# Side-chain replacements in an antibody Fv against a bacterial nucleotidyltransferase domain protein

Target, a bacterial polymerase beta nucleotidyltransferase domain-containing protein: MKLKERFLKIAEDFSVELIFLFGSQKEKGYSLLKGEKIRDTDPLADLDVGVVFKKGAFPKKPYKNFGSLYFEFAEIFSPLKIDLVFLQETESVLQFEAIKGICVFKKSREALDDYIERVLKFAADWKVMRDRIDNEFLGLGARYDK

Starting Fv: VH: QVQLQESGPGLVKPSETLSLTCTVSGFSIYGRSFHWVRQAPGKGLEWLGVIYYTGEAYYNTPFTSRLTISVDTSKNQFSLKLSSVTAADTAVYYCARLFSVLDHHWGQGTLVTVSS VL: EIVLTQSPDFQSVTPKEKVTITCRASQSGFSVFHWYQQKPDQSPKLLIKHADILESGIPSRFSGSGSGTDFTLTINSLEAEDAATYYCQQNYGNLATFGQGTKLEIK

This is the structural model for those sequences.
Amino acid sequence: MKLKERFLKIAEDFSVELIFLFGSQKEKGYSLLKGEKIRDTDPLADLDVGVVFKKGAFPKKPYKNFGSLYFEFAEIFSPLKIDLVFLQETESVLQFEAIKGICVFKKSREALDDYIERVLKFAADWKVMRDRIDNEFLGLGARYDK
Amino acid sequence: QVQLQESGPGLVKPSETLSLTCTVSGFSIYGRSFHWVRQAPGKGLEWLGVIYYTGEAYYNTPFTSRLTISVDTSKNQFSLKLSSVTAADTAVYYCARLFSVLDHHWGQGTLVTVSS
Amino acid sequence: EIVLTQSPDFQSVTPKEKVTITCRASQSGFSVFHWYQQKPDQSPKLLIKHADILESGIPSRFSGSGSGTDFTLTINSLEAEDAATYYCQQNYGNLATFGQGTKLEIK
């Protein structure tokens, strides 16, 4: 990615461990990071940019850090309108949507794996409910080991 | 080493177009935005406008009819054109990065005099 | 249409005294503020970013504070080298604006 050095600087200065692109515009956002031109932008659609901070480093004044970090990403993803999300303050469903997106920055593989594991543990009850619906609707037996 | 360097003619005749180029070295302009700011002799700083690496530009209201900012990513440069200049446009012109707190930079500035 | 109003426009100050410069924004909201020092024939020099974060290499006698529409630059023990013009700046949306400047002189 052309912007790797810039993401490293953002991570260092803002104590960011992970950055995800998600939602309907995620592929366009990723194309910009590869140096590709984008077409047919929807001016009403936002690129969802999710940020995970280092453990114990969540900002004490989030609205201040939000402004500065927003300006950094707004430059990178121009002309896409961004929706910046501090994932650790959101519901587990939104965090699950983020990890299904594109991880465009990770401080380490361990940081990414630890975060994904934490999010998936909170989603475990959904697997049980989904399996019950599948069995009732599709007539399938419970074959899942997880 | 990061550097922003202004270049262009130091003398421009009234009613003509002032043209300046900012050459960026030490990092790519890709993924970034850049600004023009000027300062008339003995006066304060006046923000002119910003351009994003994508070519989108935004201008200070008094300049919307006369000012064009452009970018050339292949040369790592951005430029200013100010049309219909008068003596009031005599100033030191700076290129700068103002939106990022991570890599905030100013050029040395270049004096442009508007005189017959 | 953002206007930044600095106060005072000019101040003559005795060395080692405390100096306070204020900046008032005409609009509040989602924005970022900076403070600059400019000496004659030089480019502006960033002193304070984010209203209260001291830039690397700037002496600790400089500090910034404020939120909303009211921001303050403080020099706790003025030194002769601090004679300069000081500007506040606001980033707001795709726009930037400077205050009119405050000139400090040493008695």

The site was mostly helical. The heavy chain faced target Leu3 to Phe14, Leu32, and Phe71 to Pro79, while the light chain lay along target Lys64 to Phe71. Numbering is sequential along each chain rather than by an antibody scheme. All structures and binding outcomes were predicted by computer, not measured. Each trial modified the template, the best design up to that point.

## Trial 1: heavy-chain G31A/R32W

Heavy-chain G31A/R32W was predicted to strengthen binding and became the template. In CDR-H1, Ala31 kept glycine's backbone hydrogen bond to target Arg6 and added packing against target Ile76. Trp32 rested on target Met1 and Arg6, removing a positive charge beside the latter. Either added nonpolar contact or reduced repulsion may have helped.

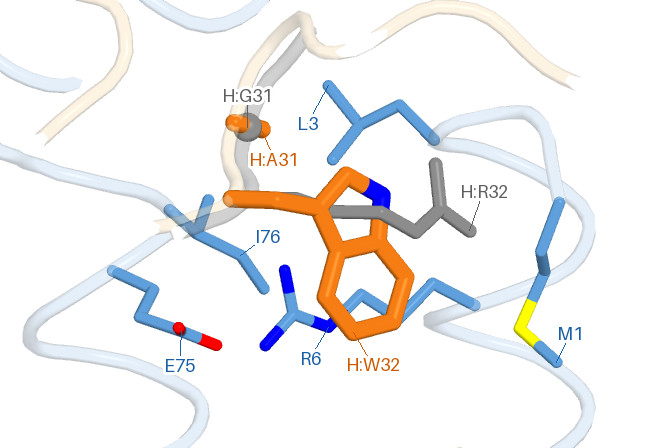
Heavy-chain G31A/R32W, with old side chains in gray, new ones in orange, and target residues, including Met1, Arg6 and Ile76, in blue. These views use one predicted model apiece and draw its polar contacts as dashes; the text counts only contacts that most of the models share.

## Trial 2: heavy-chain W32R/T54S

Heavy-chain W32R/T54S was expected to enhance affinity and was carried forward. In CDR-H2, Ser54 retained threonine's hydrogen bond to target Ser78 and extended its packing to Pro79, perhaps fitting this target loop more closely. Heavy-chain Arg97 gained a salt bridge to target Glu75. Arg32 returned beside target Arg6, so that like-charge pairing appeared tolerable.

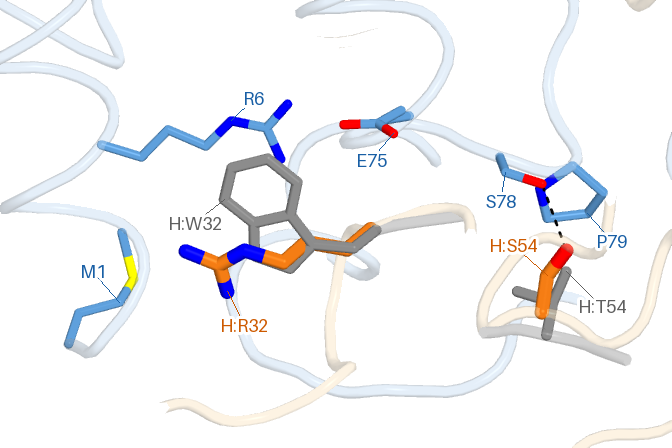
Heavy-chain W32R/T54S with target Met1, Arg6, Ser78 and Pro79.

## Trial 3: light-chain V32K/H50Q

With light-chain V32K/H50Q, predicted binding was much weaker, and the template stood. Val32 had packed against target Gly67 and Phe71, whereas Lys32 found no stable partner. Gln50 kept histidine's hydrogen bond to target Ser68 but lost its packing there and its contacts with target Lys64. Flexible polar side chains probably covered this helix poorly.

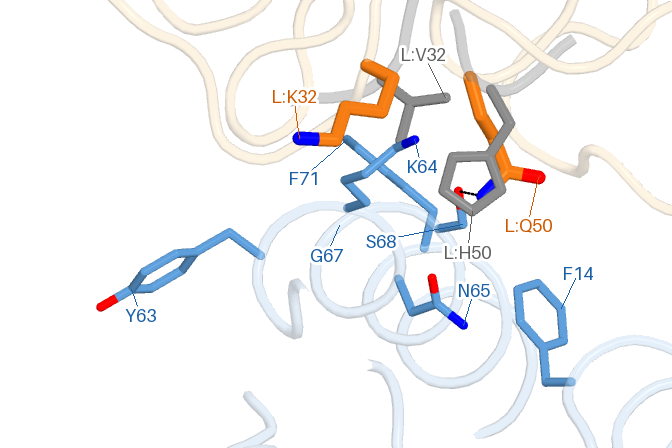
Light-chain V32K/H50Q with target Lys64, Gly67, Ser68 and Phe71.

## Trial 4: heavy-chain Y52N/F99M

Heavy-chain Y52N/F99M was predicted to be very harmful and was dropped. Asn52 offered a hydrogen bond to target Ser78 in place of tyrosine's packing across target Glu75 and Ser78, and neighboring CDR-H2 contacts disappeared. In CDR-H3, Met99 still met target Phe71. Losing either aromatic ring may have loosened the fit.

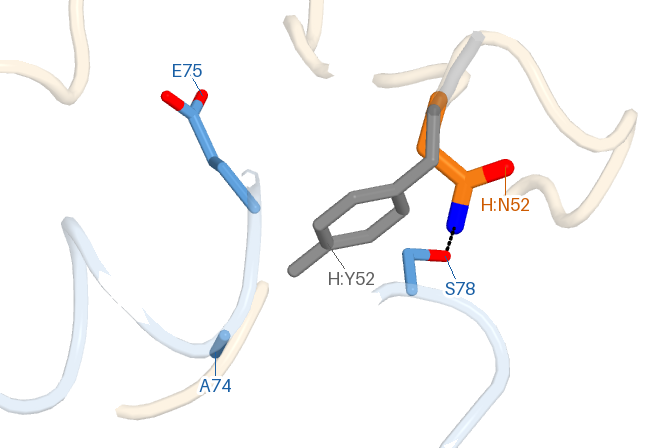
Heavy-chain Y52N with target Ala74, Glu75 and Ser78.

## Trial 5: heavy-chain F99R/L102I

Heavy-chain F99R/L102I was expected to reduce affinity sharply and was not kept. Arg99 maintained contact with target Phe71 but brought a charge into an aromatic pairing, possibly at a desolvation cost. Ile102, branching nearer the backbone than leucine, still lay against target Lys9, Ile10 and Glu72 but no longer reached Asp13.

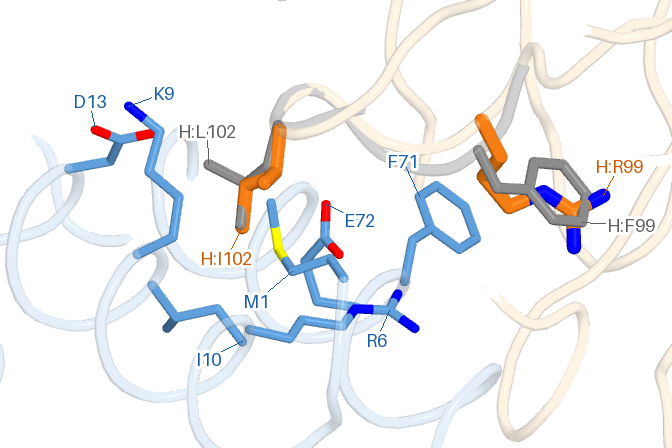
Heavy-chain F99R/L102I with target Lys9, Ile10, Asp13, Phe71 and Glu72.

## Trial 6: heavy-chain Y53R/F99W

Predicted binding was weaker with heavy-chain Y53R/F99W, leaving the template unchanged. Tyr53 had hydrogen-bonded to the backbone of target Ile76 and Ser78, while Arg53 made no lasting contact. Trp99 stayed against target Phe71, but the Fv shifted and heavy-chain Ala31 lost target Arg6 and Ile76. The missing bonds or the larger ring could have caused this movement.

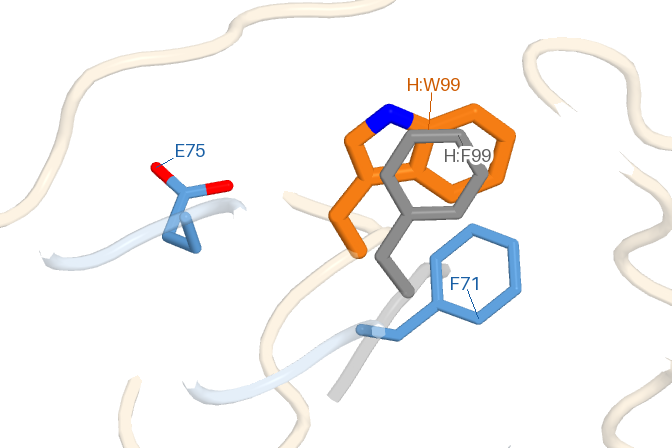
Heavy-chain F99W with target Phe71 and Glu75.

## Trial 7: heavy-chain A31V/S54Y

Heavy-chain A31V/S54Y was predicted to weaken binding greatly and was set aside. Val31 still touched target Ile76 but lost alanine's contacts with target Leu3 and Arg6. Tyr54 reproduced serine's contacts with target Ser78 and Pro79, while adjacent heavy-chain Tyr53 lost its hydrogen bonds. The added bulk may have displaced the binder's loops.

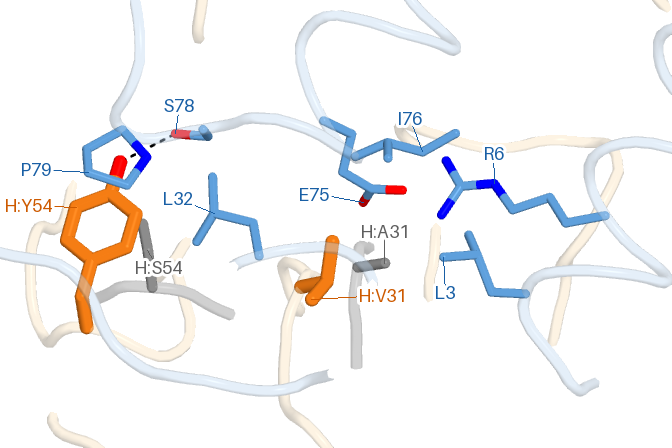
Heavy-chain A31V/S54Y with target Leu3, Arg6, Ile76, Ser78 and Pro79.

## Trial 8: heavy-chain E56L/light-chain V32Y

Combining heavy-chain E56L with light-chain V32Y was expected to reduce affinity, so neither was retained. Glu56 had rested on target Pro79, whereas Leu56 only grazed target Ser78. Tyr32 preserved valine's packing and added a hydrogen bond to the target Gly67 backbone, but light-chain His50 stopped packing against target Ser68. The losses apparently outweighed the new bond.

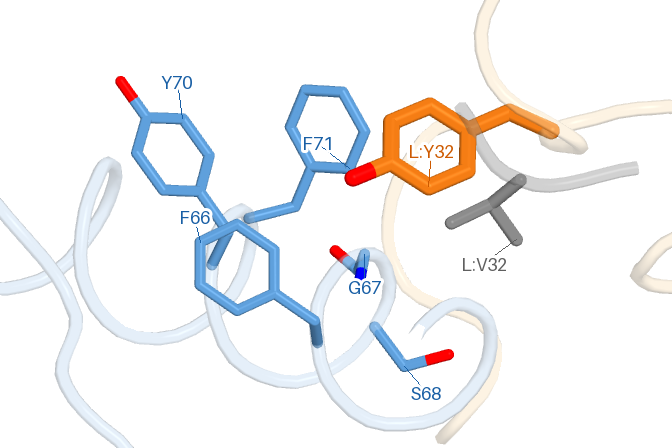
Light-chain V32Y with target Gly67, Ser68 and Phe71.

## Trial 9: heavy-chain S33T/light-chain F30Y

Heavy-chain S33T with light-chain F30Y was predicted to be harmful and was discarded. Both replacements preserved the old contacts, Thr33 hydrogen-bonding to target Glu75 and Tyr30 lying against target Phe66. Heavy-chain Tyr53 lost its bond to target Ile76 while heavy-chain Val101 reached target Ser68, leaving no clear explanation.

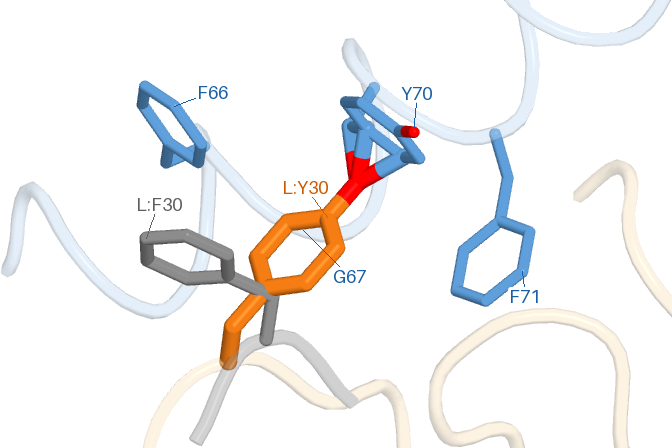
Light-chain F30Y with target Phe66, Gly67 and Tyr70.

## Trial 10: heavy-chain A31V/V101N

Heavy-chain A31V/V101N gave weaker predicted binding, and the template remained. This time Val31 kept all of alanine's contacts. Asn101 retained the backbone hydrogen bond to target Glu72 but packed against target Ser68 instead of Phe14. Heavy-chain Tyr30 and Leu102 also lost target Leu3 and Ile10, respectively, suggesting a cost in hydrophobic contact.

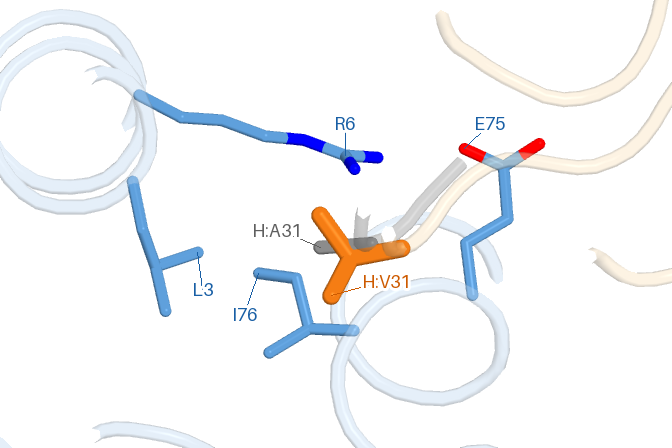
Heavy-chain A31V with target Leu3, Arg6 and Ile76.

## Trial 11: heavy-chain R32N/R97V

Heavy-chain R32N/R97V was expected to reduce affinity severely and was rejected. Both arginines had been near target Arg6, and Arg97 had formed a salt bridge with target Glu75. The variant could not be placed reliably on the target, so its contacts were unknown. Losing the salt bridge plausibly outweighed any relief of repulsion.

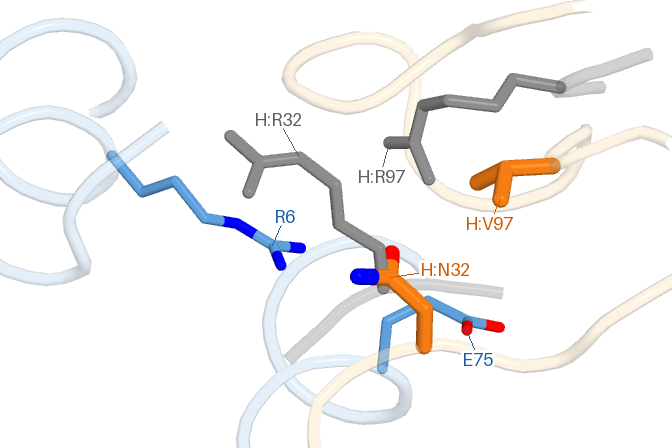
Heavy-chain R32N/R97V with target Arg6 and Glu75.

## Trial 12: heavy-chain Y53I/L102F

Heavy-chain Y53I/L102F was predicted to weaken binding and was not adopted. Phe102 added target Phe14 to leucine's contacts, but Ile53, lacking a hydroxyl, lost tyrosine's bonds to the target backbone. As with Y53R, the Fv shifted and heavy-chain Ala31 lost target Arg6 and Ile76. Tyr53 may therefore have helped orient the binder, although it was never replaced alone.

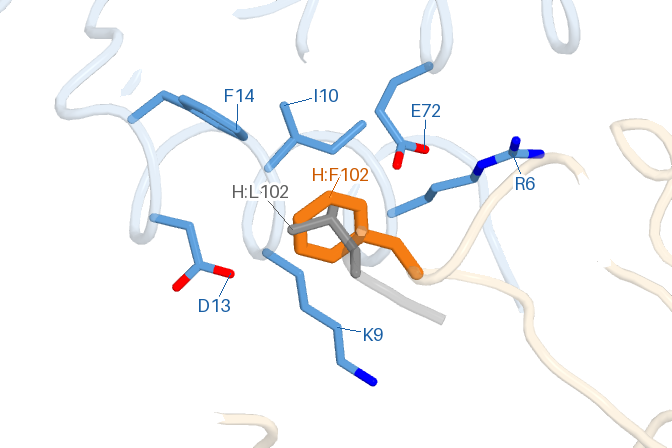
Heavy-chain L102F with target Lys9, Ile10, Asp13 and Phe14.

## Trial 13: heavy-chain R97H/L102R

With heavy-chain R97H/L102R, predicted binding was weaker, and the template was kept. The shorter, mostly neutral His97 scarcely reached target Glu75. Arg102 formed a salt bridge with target Asp13 but gave up leucine's packing on target Ile10 and Glu72. The new ion pair apparently could not offset the lost bridge and packing.

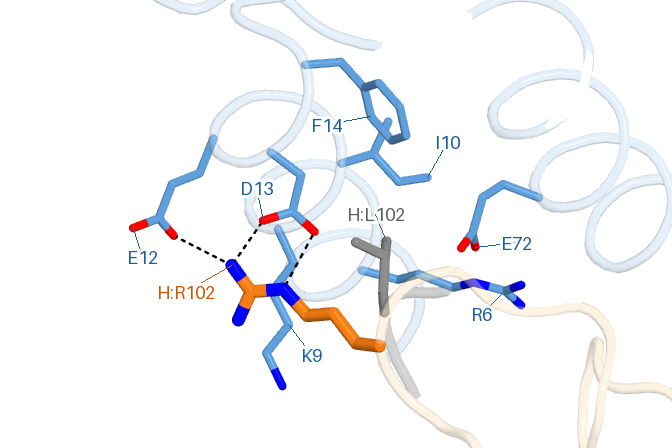
Heavy-chain L102R with target Lys9, Ile10, Asp13 and Glu72.

## Trial 14: light-chain N91S/L95S

Light-chain N91S/L95S was predicted to be helpful and became the template. In CDR-L3, Ser91 lay against target Phe71 as asparagine had, and neither residue at position 95 engaged the target consistently. Heavy-chain Val101 gained contact with target Ser68, while heavy-chain Tyr53 lost its bond to target Ser78. These contacts did not explain the improvement.

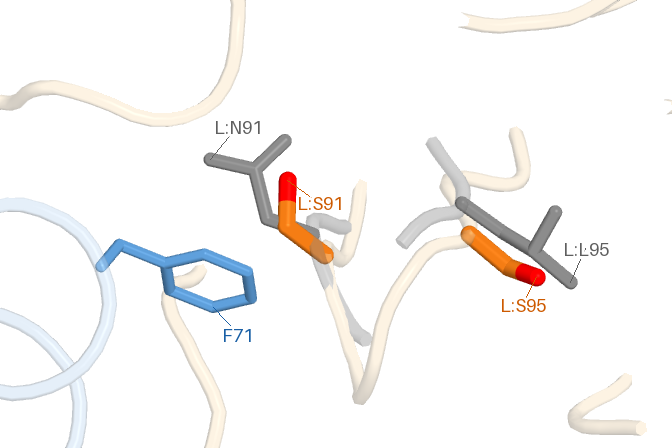
Light-chain N91S/L95S with target Phe71.

## Trial 15: light-chain S31L/D52R

Light-chain S31L/D52R was expected to reduce affinity and was not carried forward. Ser31 had only brushed target Gly67, whereas Leu31 packed against target Phe66, Tyr70 and Phe71. However, Arg52 replaced aspartate's salt bridge to target Lys64 with a positive charge near target Lys61 and Lys64. Heavy-chain Val101 and light-chain Phe30 also lost contacts. The charge reversal was a likely contributor.

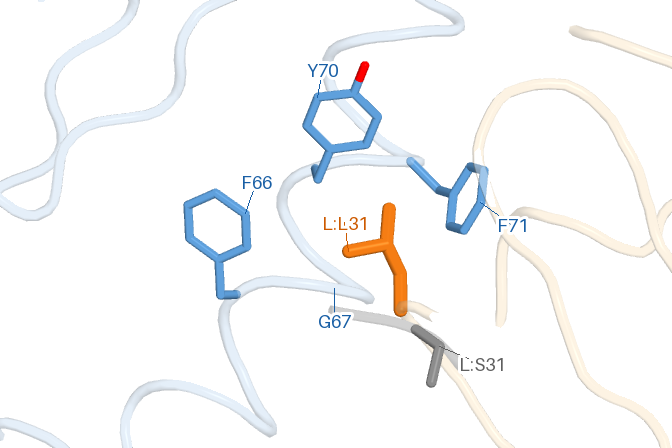
Light-chain S31L with target Phe66, Tyr70 and Phe71.

## The resulting design

The best design came from trial 14 and carried heavy-chain G31A/T54S and light-chain N91S/L95S. Its predicted binding was much stronger than that of the starting Fv, and its interface was modelled with confidence.

Final Fv: VH: QVQLQESGPGLVKPSETLSLTCTVSGFSIYARSFHWVRQAPGKGLEWLGVIYYSGEAYYNTPFTSRLTISVDTSKNQFSLKLSSVTAADTAVYYCARLFSVLDHHWGQGTLVTVSS VL: EIVLTQSPDFQSVTPKEKVTITCRASQSGFSVFHWYQQKPDQSPKLLIKHADILESGIPSRFSGSGSGTDFTLTINSLEAEDAATYYCQQSYGNSATFGQGTKLEIK

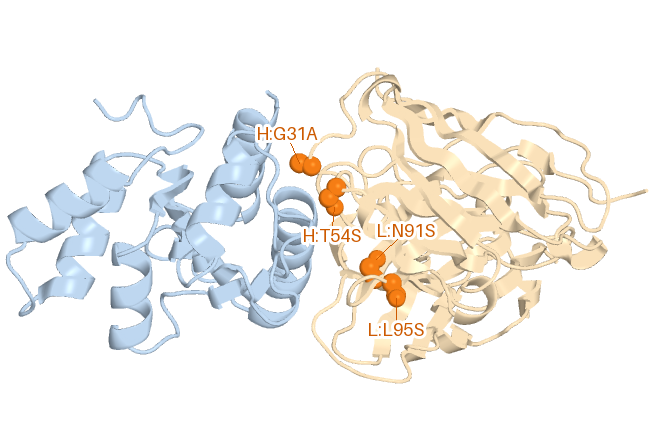
The whole final complex, with the target in pale blue, the binder in pale orange, and side chains that differ from the start as orange spheres.

## What the target wants from a binder

Because replacements came in pairs, preferences at single positions remained inferences. In the heavy chain, the predictions favored Arg97 and Ser33 as charged and hydrogen-bonding partners for target Glu75, with Ser100 and the Val101 backbone bonding to target Glu72. Packing came from aromatic Phe99 on target Phe71, aromatic Tyr52 across target Glu75 and Ser78, and aliphatic Leu102 beside target Ile10. Small residues suited heavy-chain positions 31 and 54. Tyrosine was preferred at 53, although its bonds did not persist in the final model.

In the light chain, the predictions favored Phe30 against target Phe66, compact nonpolar Val32 beside target Phe71, the His50 ring at target Ser68, acidic Asp52 opposite target Lys64, and serines at positions 91 and 95 together.

They disfavored variants that added bulk at heavy-chain 31 or 54, replaced heavy-chain Tyr52, Tyr53, Phe99 or Leu102, broke either salt bridge, or put positive charge at light-chain 32 or 52. New contacts often failed to compensate when established ones were lost.